The target is the rod shape-determining protein MreC from Lactiplantibacillus, possibly a single domain of it. The site considered here consists mainly of β-strands and their connecting loops.

Target sequence: MTIISVGDRVTYPSVMSAGQLIIAGGVGKVVEIKPDLFGKSSRRIAVVEASGRKFEIFISALSQVN

The binder is an antibody Fv, with this starting sequence: VH: EVQLVQSGAEVKKPGSSVKVSCKASGYSLTWSYMHWVRQAPGQGLEWIGEIDPEDGETKYNQKFKDRATLTVDKSTSTAYMELSSLRSEDTAVYYCARDLPLLPYIGMAVWGQGTLVTVSS VL: DIQMTQSPSSVSASVGDRVTITCKASQSISNYLAWYQQKPGKSPKLLIYKAGNLFSGVPSRFSDSGSGTDFTLTISSLQPEDFATYFCQQQYSLPLTFGGGTKVEIK

The two are predicted to dock like this:
């Protein structure tokens, strides 16, 4: 089992809403890992940087790239 | 397409309980929190609580902690909100709502159609 | 709890008017604010999230500004379909809380 850490290259999926693309899937770098702001939760949140942009995404959506 | 479909309107007497269902389709239930929000007629929106469908962990607005129970049945992709010890001021439309899958902090991007609960003698 | 104070409670306006709605948080919420539109008998619809981010499919006449405690929603040129009630909501801490709403009505 591989743990996602700051500095890892990761793949992230495309995310759609109402037939519109919100995030095009791709490869990015994890630049921060933080807990869910709503309180203590089993969910972890990564800040991913890709193509000069940063966005927050649940770590469970990410896969490491070798 | 992502949808949240709620159970039908209810008429209840004071002191009783109501259980509203919210069936999710078009996404994995565990990809986002499920929230419950109510709106009394002509009034604003009030957050009741949330449930993490992955592990069943709940957080409640303190106002409702003694009376509200949020649950999820993963096998049917259905969330439930039960409110007990009903009073006339609980008359409201009850909504389930969730974020987009996988993305935190988007806000409540998908809402059920609402369930009117009327509490009267 | 973080209180969200919205003003005005209602606005009478004509098609083409610029409408500005304010939302004030009782403590800093950084930029974790969302705006919703609700038409009578309908569920709220998300307009803007994480302050400054226009949700998918929302017309560009909607915009917002602010961070910390003071936020505004602006409709640059009001259209017939924009007559609705608007709510702000903080997403910084639990319990999640909404503003009291601003009803935008035909003058």
């Amino acid at each position: 089992m591989t743990i996602i850490s700051v500095g890892d290259r990761v793949t992230y999926p495309s995310v759609m809403s109402a037939g519109q693309l919100i995030i095009a899937g791709g490869v990015g770098k994890v630049v921060e890992i933080k807990p869910d702001l709503f309180g203590k939760s089993s969910r972890r949140i990564a800040v991913v940087e890709a193509s000069g942009r940063k966005f927050e995404i649940f770590i469970s959506a990410l896969s490491q790239v070798n | 397409e992502v949808q949240l479909v709620q159970s039908g309107a209810e008429v209840k007497k004071p002191g009783s309980s109501v259980k509203v269902s919210c069936k999710a389709s078009g996404y994995s239930l565990t990809w986002s929190y499920m929230h419950w929000v109510r709106q009394a007629p002509g009034q604003g929106l009030e957050w009741i609580g949330e449930i993490d469908p992955e592990d069943g962990e709940t957080k409640y607005n303190q106002k409702f902690k003694d009376r509200a129970t949020l649950t999820v049945d993963k096998s049917t992709s259905t969330a439930y909100m039960e409110l007990s010890s009903l009073r006339s001021e609980d008359t409201a439309v009850y909504y389930c709502a969730r974020d987009l899958p996988l993305l935190p902090y988007i806000g409540m991007a998908v809402w059920g159609q609402g369930t009117l609960v009327t509490v009267s003698s | 709890d973080i209180q969200m104070t919205q003003s005005p409670s209602s606005v009478s306006a004509s098609v083409g008017d610029r409408v500005t709605i304010t939302c004030k948080a009782s403590q800093s919420i950084s930029n974790y604010l969302a705006w919703y539109q609700q038409k009578p008998g309908k569920s709220p619809k998300l307009l803007i999230y994480k302050a400054g981010n226009l949700f998918s499919g929302v017309p560009s006449r909607f915009s917002d500004s602010g961070s910390g405690t003071d936020f505004t929603l602006t409709i640059s040129s009001l259209q017939p379909e924009d007559f609705a009630t608007y709510f702000c909501q903080q997403q910084y801490s639990l319990p999640l809380t909404f503003g009291g709403g601003t009803k935008v009505e035909i003058k």

Heavy- and light-chain residues carry the prefixes H: and L:, target residues have none, and numbering is sequential along each chain. All structures are modelled, and every outcome is a prediction from scoring those models, not a measurement. Each variant is compared with the template, the best design so far, and its replacements are kept only if it ranks higher. The first template is the starting design, which has no reliable placement on the target.

The first variant combines H:Tyr33→His and H:Asp55→Ile, at positions with no contacts yet defined. It ranks level with the template. H:His33 hydrogen-bonds to Arg43, while H:Ile55 finds no steady partner.

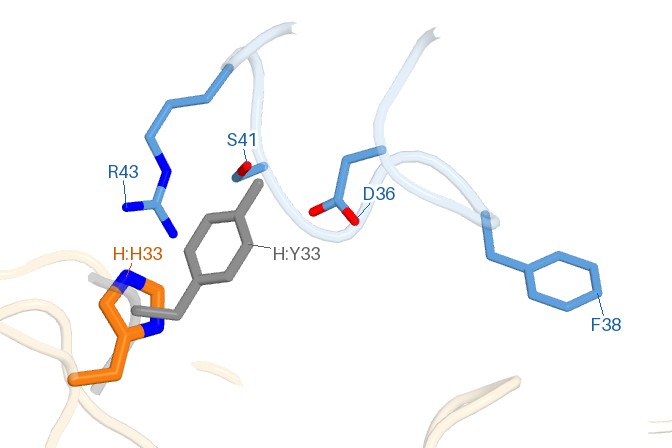
H:Tyr33→His near Asp36, Phe38, Ser41 and Arg43, with the old side chain gray, the new one orange and target residues blue. Throughout, dashed lines are the polar contacts of just the one model drawn; the description keeps to bonds found in a majority of the models.

Next come L:Gln91→Asp and L:Leu94→Phe in CDR-L3, again without known contacts. The ranking is essentially unchanged, and the Fv still cannot be placed with confidence.

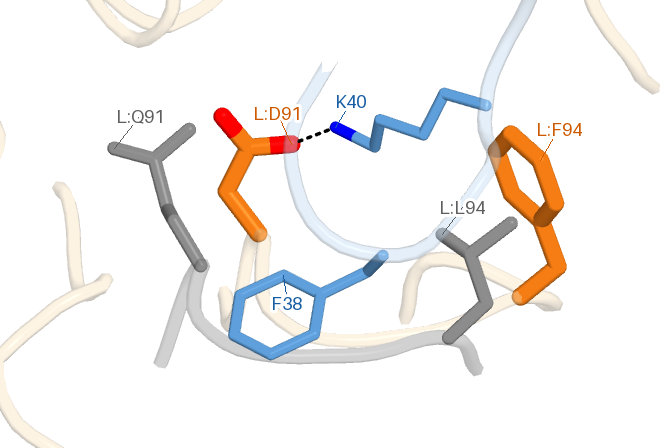
L:Leu94→Phe and L:Gln91→Asp beside Phe38 and Lys40.

H:Tyr33→His returns with L:Ser56→Leu, in the equally unplaced CDR-L2. The pair is neither superior nor inferior by the score. L:Leu56 rests on Gln20, Leu21 and Ile22, and H:His33 grazes Lys40 and Arg43, so gaining contacts need not raise the rank.

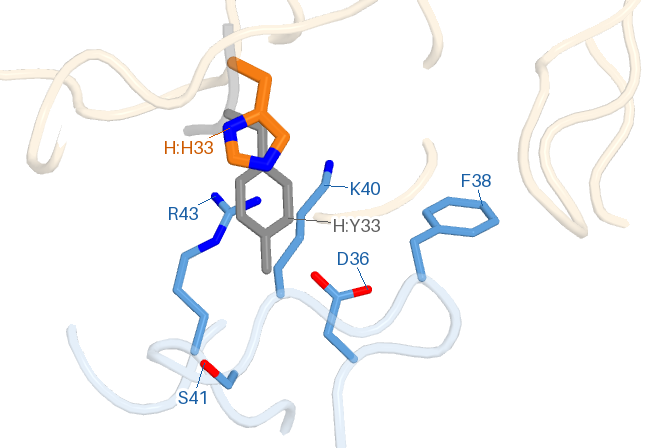
H:Tyr33→His with Lys40, Ser41 and Arg43.

H:Leu102→Tyr in CDR-H3 and L:Phe55→His in CDR-L2 also alter residues with no assigned partners. This variant ranks higher and becomes the template. H:Tyr102 lies against Pro13, Val15, Ile57 and Ala61, and its backbone hydrogen-bonds to that of Phe58, while L:His55 hydrogen-bonds to Ser17. The broad tyrosine ring plausibly anchors the loop on this nonpolar patch, although either replacement may contribute.

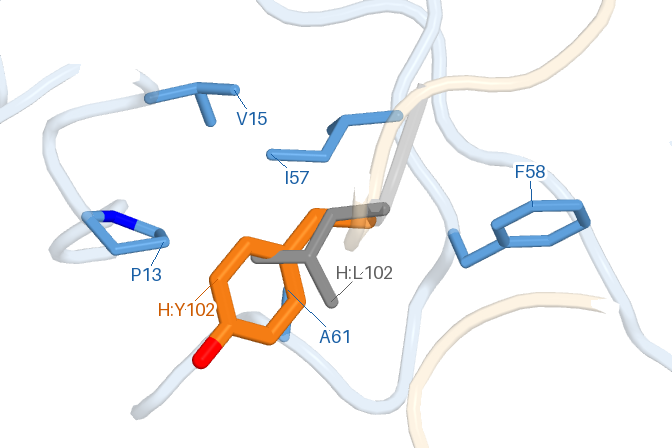
H:Leu102→Tyr among Pro13, Val15, Ile57, Phe58 and Ala61.

H:Pro104→Ala removes a ring lying on Ile45, Glu56, Ile57 and Phe58, and L:Tyr92→Lys removes one lying on Phe38. The result is inferior by the score. Alanine gains a backbone hydrogen bond to Glu56 but leaves both isoleucines, and lysine only brushes Leu37 and Phe38. The lost packing probably outweighs the new bond.

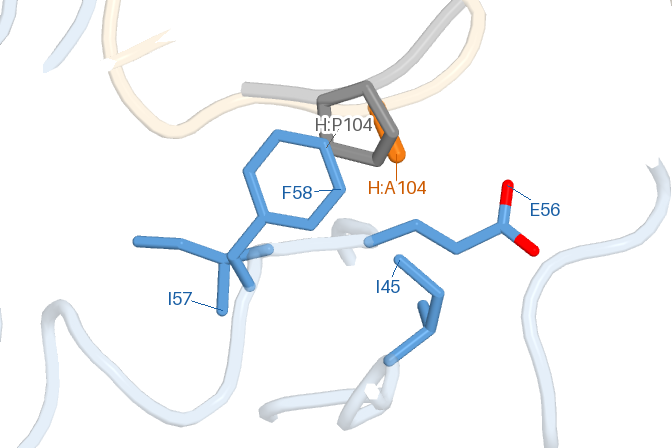
H:Pro104→Ala against Ile45, Glu56, Ile57 and Phe58.

H:Tyr33→Gln changes a residue that hydrogen-bonds to Ser41 and also touches Arg43 and Phe58, while L:Leu96→Gln changes one that hardly reaches Lys40. The variant ranks about the same. Both glutamines make only glancing contact, suggesting that this tyrosine's interactions are dispensable.

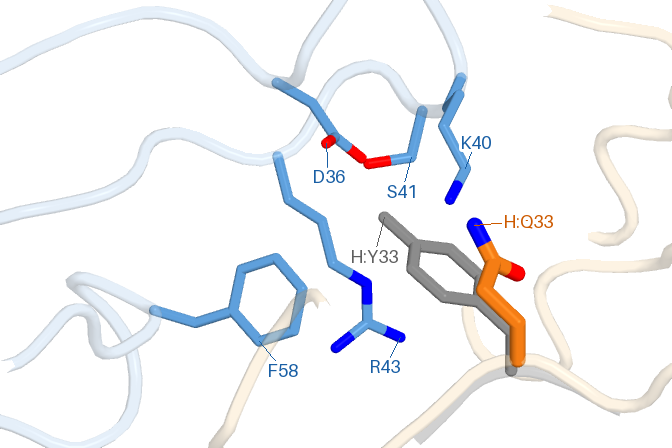
H:Tyr33→Gln near Lys40, Ser41, Arg43 and Phe58.

H:Tyr102→His and H:Pro104→Ala together alter the CDR-H3 residues that cover Val15 and Ile45, respectively. They rank lower. Histidine keeps the backbone bond to Phe58 but loses Val15, and alanine gives up Ile57 and Phe58. Smaller side chains seem to cover this nonpolar surface less well.

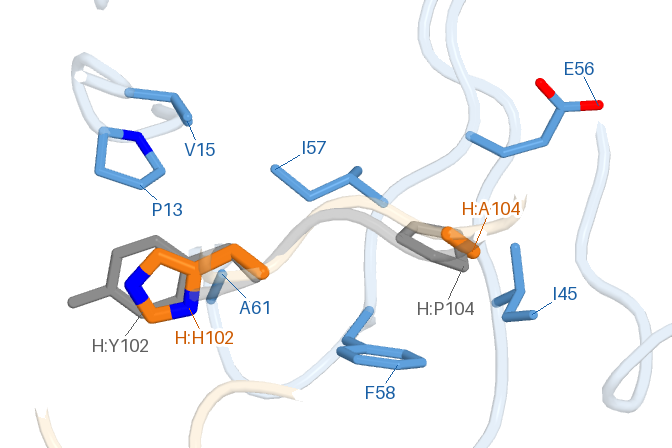
H:Tyr102→His and H:Pro104→Ala with Val15, Ile45, Ile57 and Phe58.

The following variant carries H:Leu103→Phe, H:Pro104→Tyr and L:Leu94→Gln. In the template, H:Leu103 touches Val15 and Ile57, the proline sits on Ile45 and Glu56 through Phe58, and L:Leu94 meets Lys40. By the score, the variant is far inferior. No dependable pose remains, perhaps because adjacent aromatic rings overcrowd the loop's footprint.

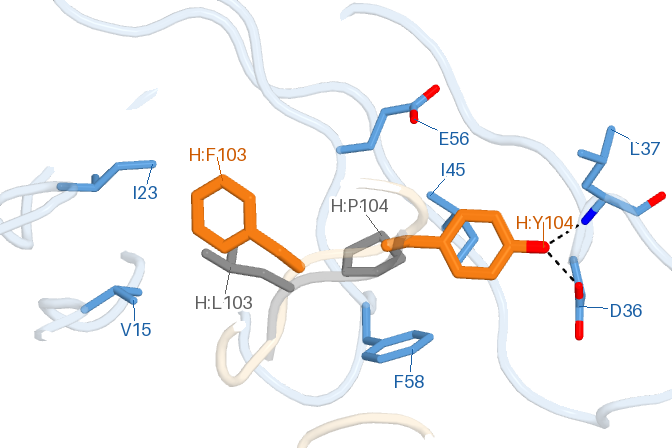
H:Pro104→Tyr and H:Leu103→Phe near Val15, Ile23, Ile45 and Phe58.

H:Tyr102→Leu takes the ring off the patch around Pro13, and L:Ser56→Tyr replaces a serine that touches Gln20 and hydrogen-bonds to the Ser17 backbone. The pair ranks far lower, and the placement becomes uncertain. H:Leu102 thus fails to hold a pose even with L:His55 present, which supports an anchoring role for H:Tyr102, though bulk at L:56 may also hurt.

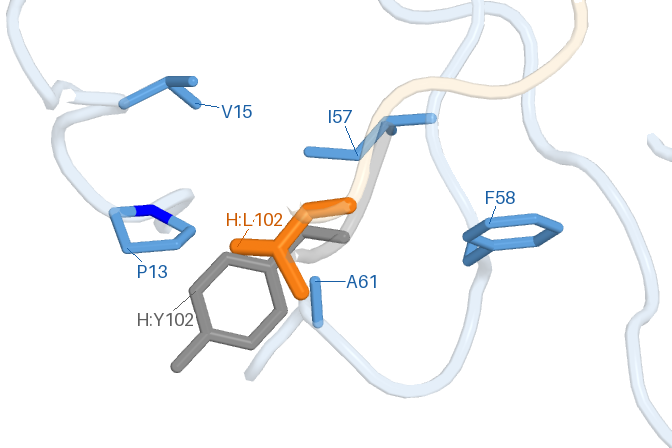
H:Tyr102→Leu among Pro13, Val15, Ile57, Phe58 and Ala61.

H:Leu100→Ser and L:His55→Phe change two partners of Ser17, while H:Leu103→Met changes the residue on Val15 and Ile57. Superior by the score, this combination becomes the template. Methionine keeps those contacts and extends to the target's Ile22, Ile23 and Phe55. The restored L:Phe55 spreads over Ser17, Ala18, Gln20 and Ile22, whereas H:Ser100 makes little contact. Fuller nonpolar coverage around Ile22, which H:Ile106 now joins, is a likely explanation.

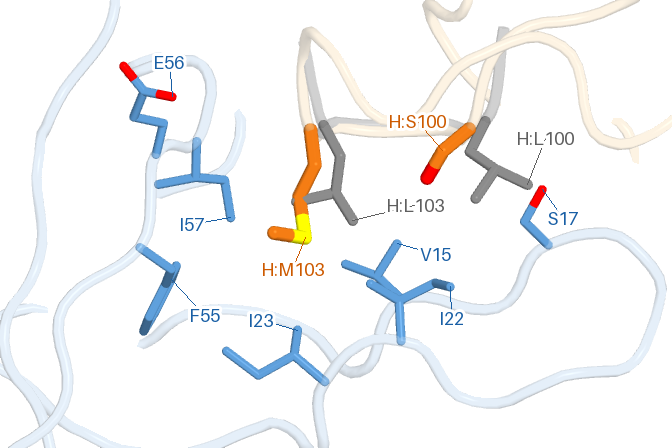
H:Leu103→Met and H:Leu100→Ser with the target's Val15, Ser17, Ile22 and Phe55.

H:Tyr102→Ile and H:Met103→Gln alter the pair covering Val15 and Ile57, and L:Gln91→Asp alters a residue whose backbone hydrogen-bonds to Lys40. The variant ranks much lower. Both heavy-chain positions lose Ile57, and glutamine touches only Ile23. L:Asp91 adds a salt bridge to Lys40, apparently too little to offset the missing ring and a polar amide on a hydrophobic surface.

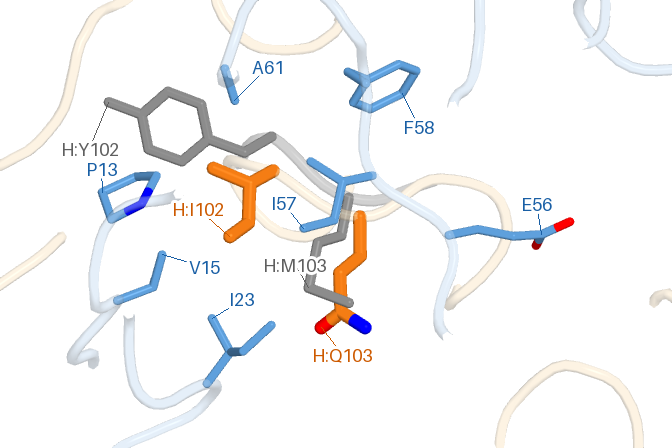
H:Tyr102→Ile and H:Met103→Gln near Pro13, Val15, Ile23 and Ile57.

L:Gln91→Asp, beside Lys40, is now paired with H:Trp31→Asp, which removes a ring from Arg43 and Ser60. This variant ranks higher and is the new template. H:Asp31 has no steady contact, while L:Asp91 keeps the backbone bond and again forms the salt bridge. With CDR-H3 intact, the charge pair probably pays off, although removing the tryptophan could also help.

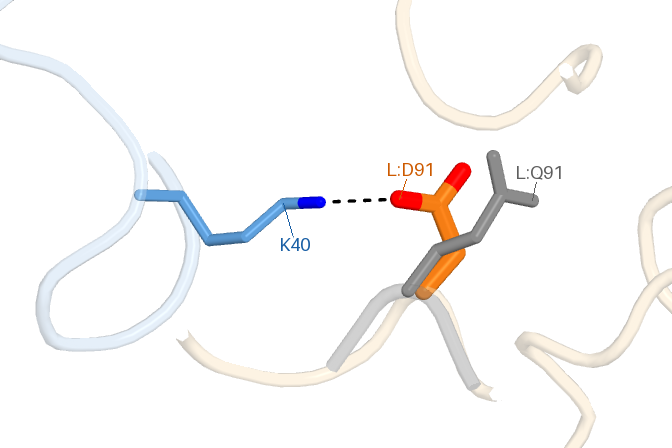
L:Gln91→Asp beside Lys40.

L:Tyr32→Phe deletes the hydroxyl of a residue that rests on Leu37 and hydrogen-bonds to Glu56, and L:Tyr49→Glu charges a framework position at the edge of Ile22. The outcome is far inferior by the score, with no trustworthy pose. The lost bond, a carboxylate near nonpolar surface, or both could be responsible.

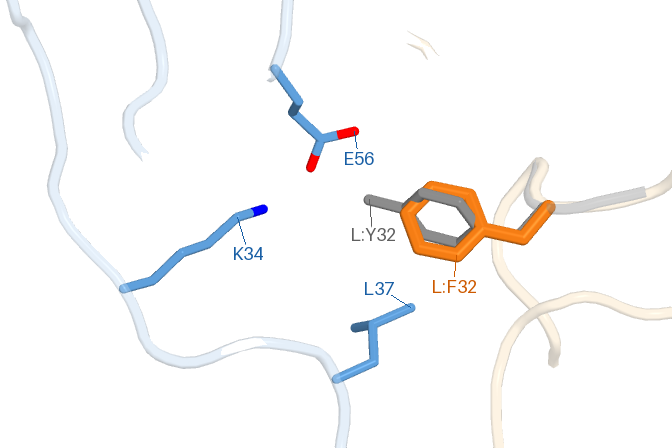
L:Tyr32→Phe, overlaid on the template's pose, with Lys34, Leu37 and Glu56.

H:Ser100→Phe enlarges a residue that skims Val15 and Ser17, and H:Met103→Trp enlarges one nestled among the target's Val15, Ile22, Phe55 and Ile57. Together they rank far lower. The Fv no longer settles in a clear position, suggesting that large, rigid rings do not fit here.

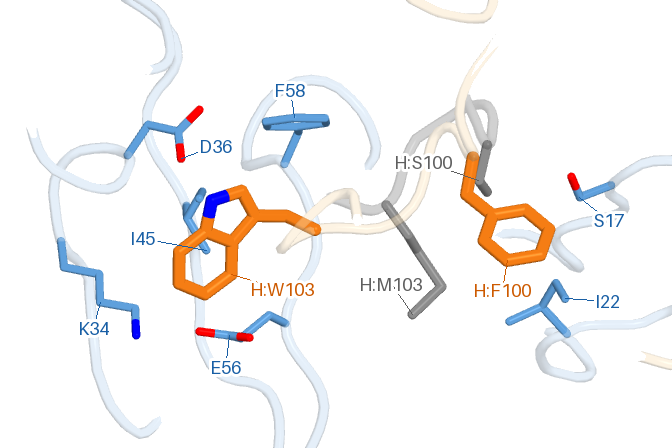
H:Met103→Trp and H:Ser100→Phe, overlaid on the template's pose, near Ser17, Ile22, Glu56 and Phe58.

H:Ile106→Trp, H:Val110→Trp and L:Leu94→His replace side chains lying on Ile22, on Ala18, and on Gly39 and Lys40, respectively. The variant is greatly inferior by the score. Both tryptophans reach Val15, but the pose shifts, and H:Pro101 takes over the Phe58 backbone bond from H:Tyr102. The extra bulk appears to push the loop out of register.

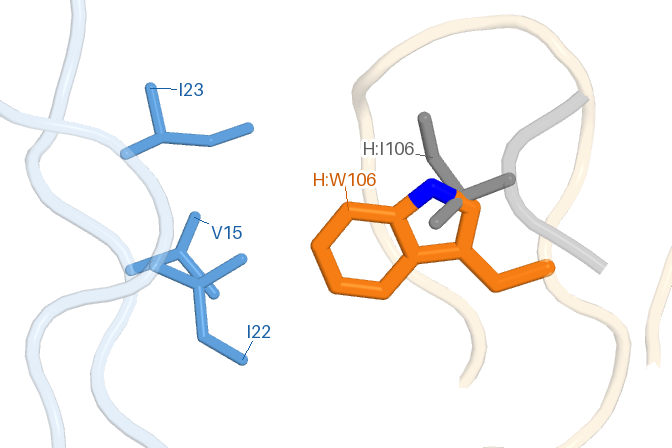
H:Ile106→Trp with Val15, Ile22 and Ile23.

H:Ser28→Thr changes a residue without steady contacts, and H:Tyr33→Ser shortens one that touches Ser41 and hydrogen-bonds to Arg43. The pair ranks higher and is carried forward. Neither new residue engages the target consistently, and the salt bridge from H:Asp52 to Arg43 disappears. The contacts do not explain this gain.

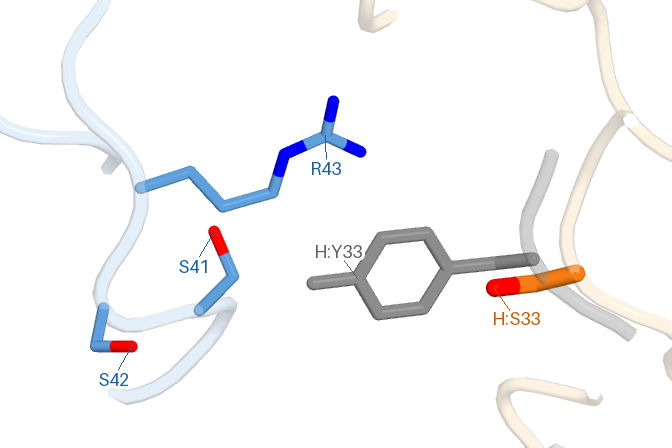
H:Tyr33→Ser near Ser41, Ser42 and Arg43.

H:Met103→Leu and L:Asp91→Gln restore starting residues at the hydrophobic patch and the Lys40 salt bridge. This variant is inferior by the score. Leucine keeps most of the packing but misses the target's Phe55, and glutamine loses Lys40 altogether. Methionine's reach and aspartate's charge may both matter, but their shares cannot be separated.

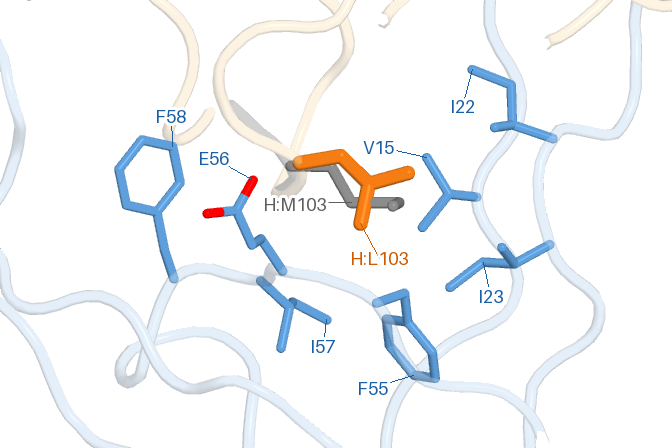
H:Met103→Leu among the target's Val15, Ile22, Ile23, Phe55 and Ile57.

H:Ser100→Val alters the light contact with Val15 and Ser17, and L:Lys50→Ile replaces the salt-bridge partner of Glu56. The result ranks lower. Valine settles on Ser17, isoleucine finds no lasting partner, and H:Met103 and H:Ile106 both leave Ile22. The missing charge pair and the disturbed packing are both plausible causes.

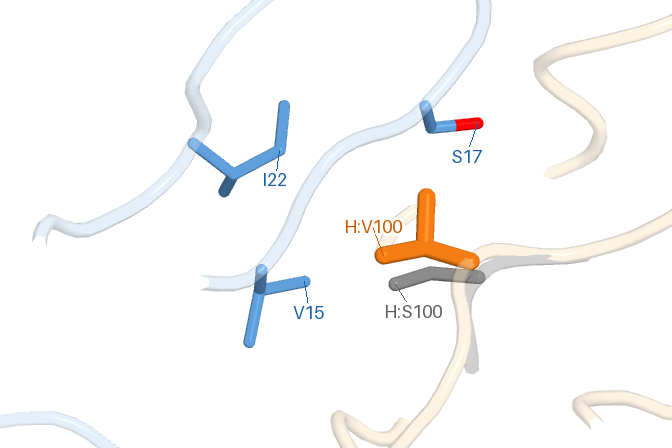
H:Ser100→Val beside Val15, Ser17 and Ile22.

The best design therefore carries H:Ser28→Thr, H:Trp31→Asp, H:Tyr33→Ser, H:Leu100→Ser, H:Leu102→Tyr, H:Leu103→Met and L:Gln91→Asp. It ranks far higher than the start and has a confidently predicted interface.

Its sequence is: VH: EVQLVQSGAEVKKPGSSVKVSCKASGYTLTDSSMHWVRQAPGQGLEWIGEIDPEDGETKYNQKFKDRATLTVDKSTSTAYMELSSLRSEDTAVYYCARDSPYMPYIGMAVWGQGTLVTVSS VL: DIQMTQSPSSVSASVGDRVTITCKASQSISNYLAWYQQKPGKSPKLLIYKAGNLFSGVPSRFSDSGSGTDFTLTISSLQPEDFATYFCQQDYSLPLTFGGGTKVEIK

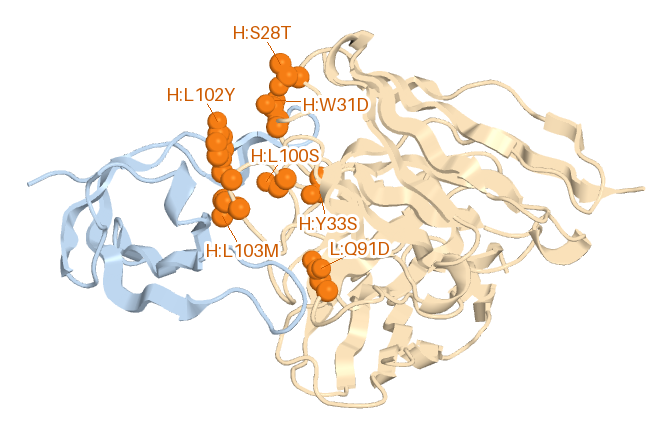
The final complex, with the target pale blue, the binder pale orange and side chains that differ from the start as orange spheres.

The predictions favor a binder whose CDR-H3 fits closely over MreC's nonpolar strands. That means tyrosine at H:102, covering Pro13, Val15, Ile57 and Ala61 with its backbone bonded to Phe58, flexible methionine at H:103, and proline at H:104. H:Ile106 and L:Phe55 extend the packing over Ile22, while H:Tyr105, never varied, hydrogen-bonds to Asp36 and the Leu37 backbone. Around this core, the favored designs match the target's charges, with L:Asp91 facing Lys40 and L:Lys50 facing Glu56, which also accepts a hydrogen bond from L:Tyr32. Small side chains suffice at H:33 and H:100.

Because replacements came in groups, these preferences remain inferences. The predictions argue against crowding CDR-H3 with further large aromatic rings, shrinking H:102 or H:104, making H:103 polar, or removing the partners of Lys40 and Glu56.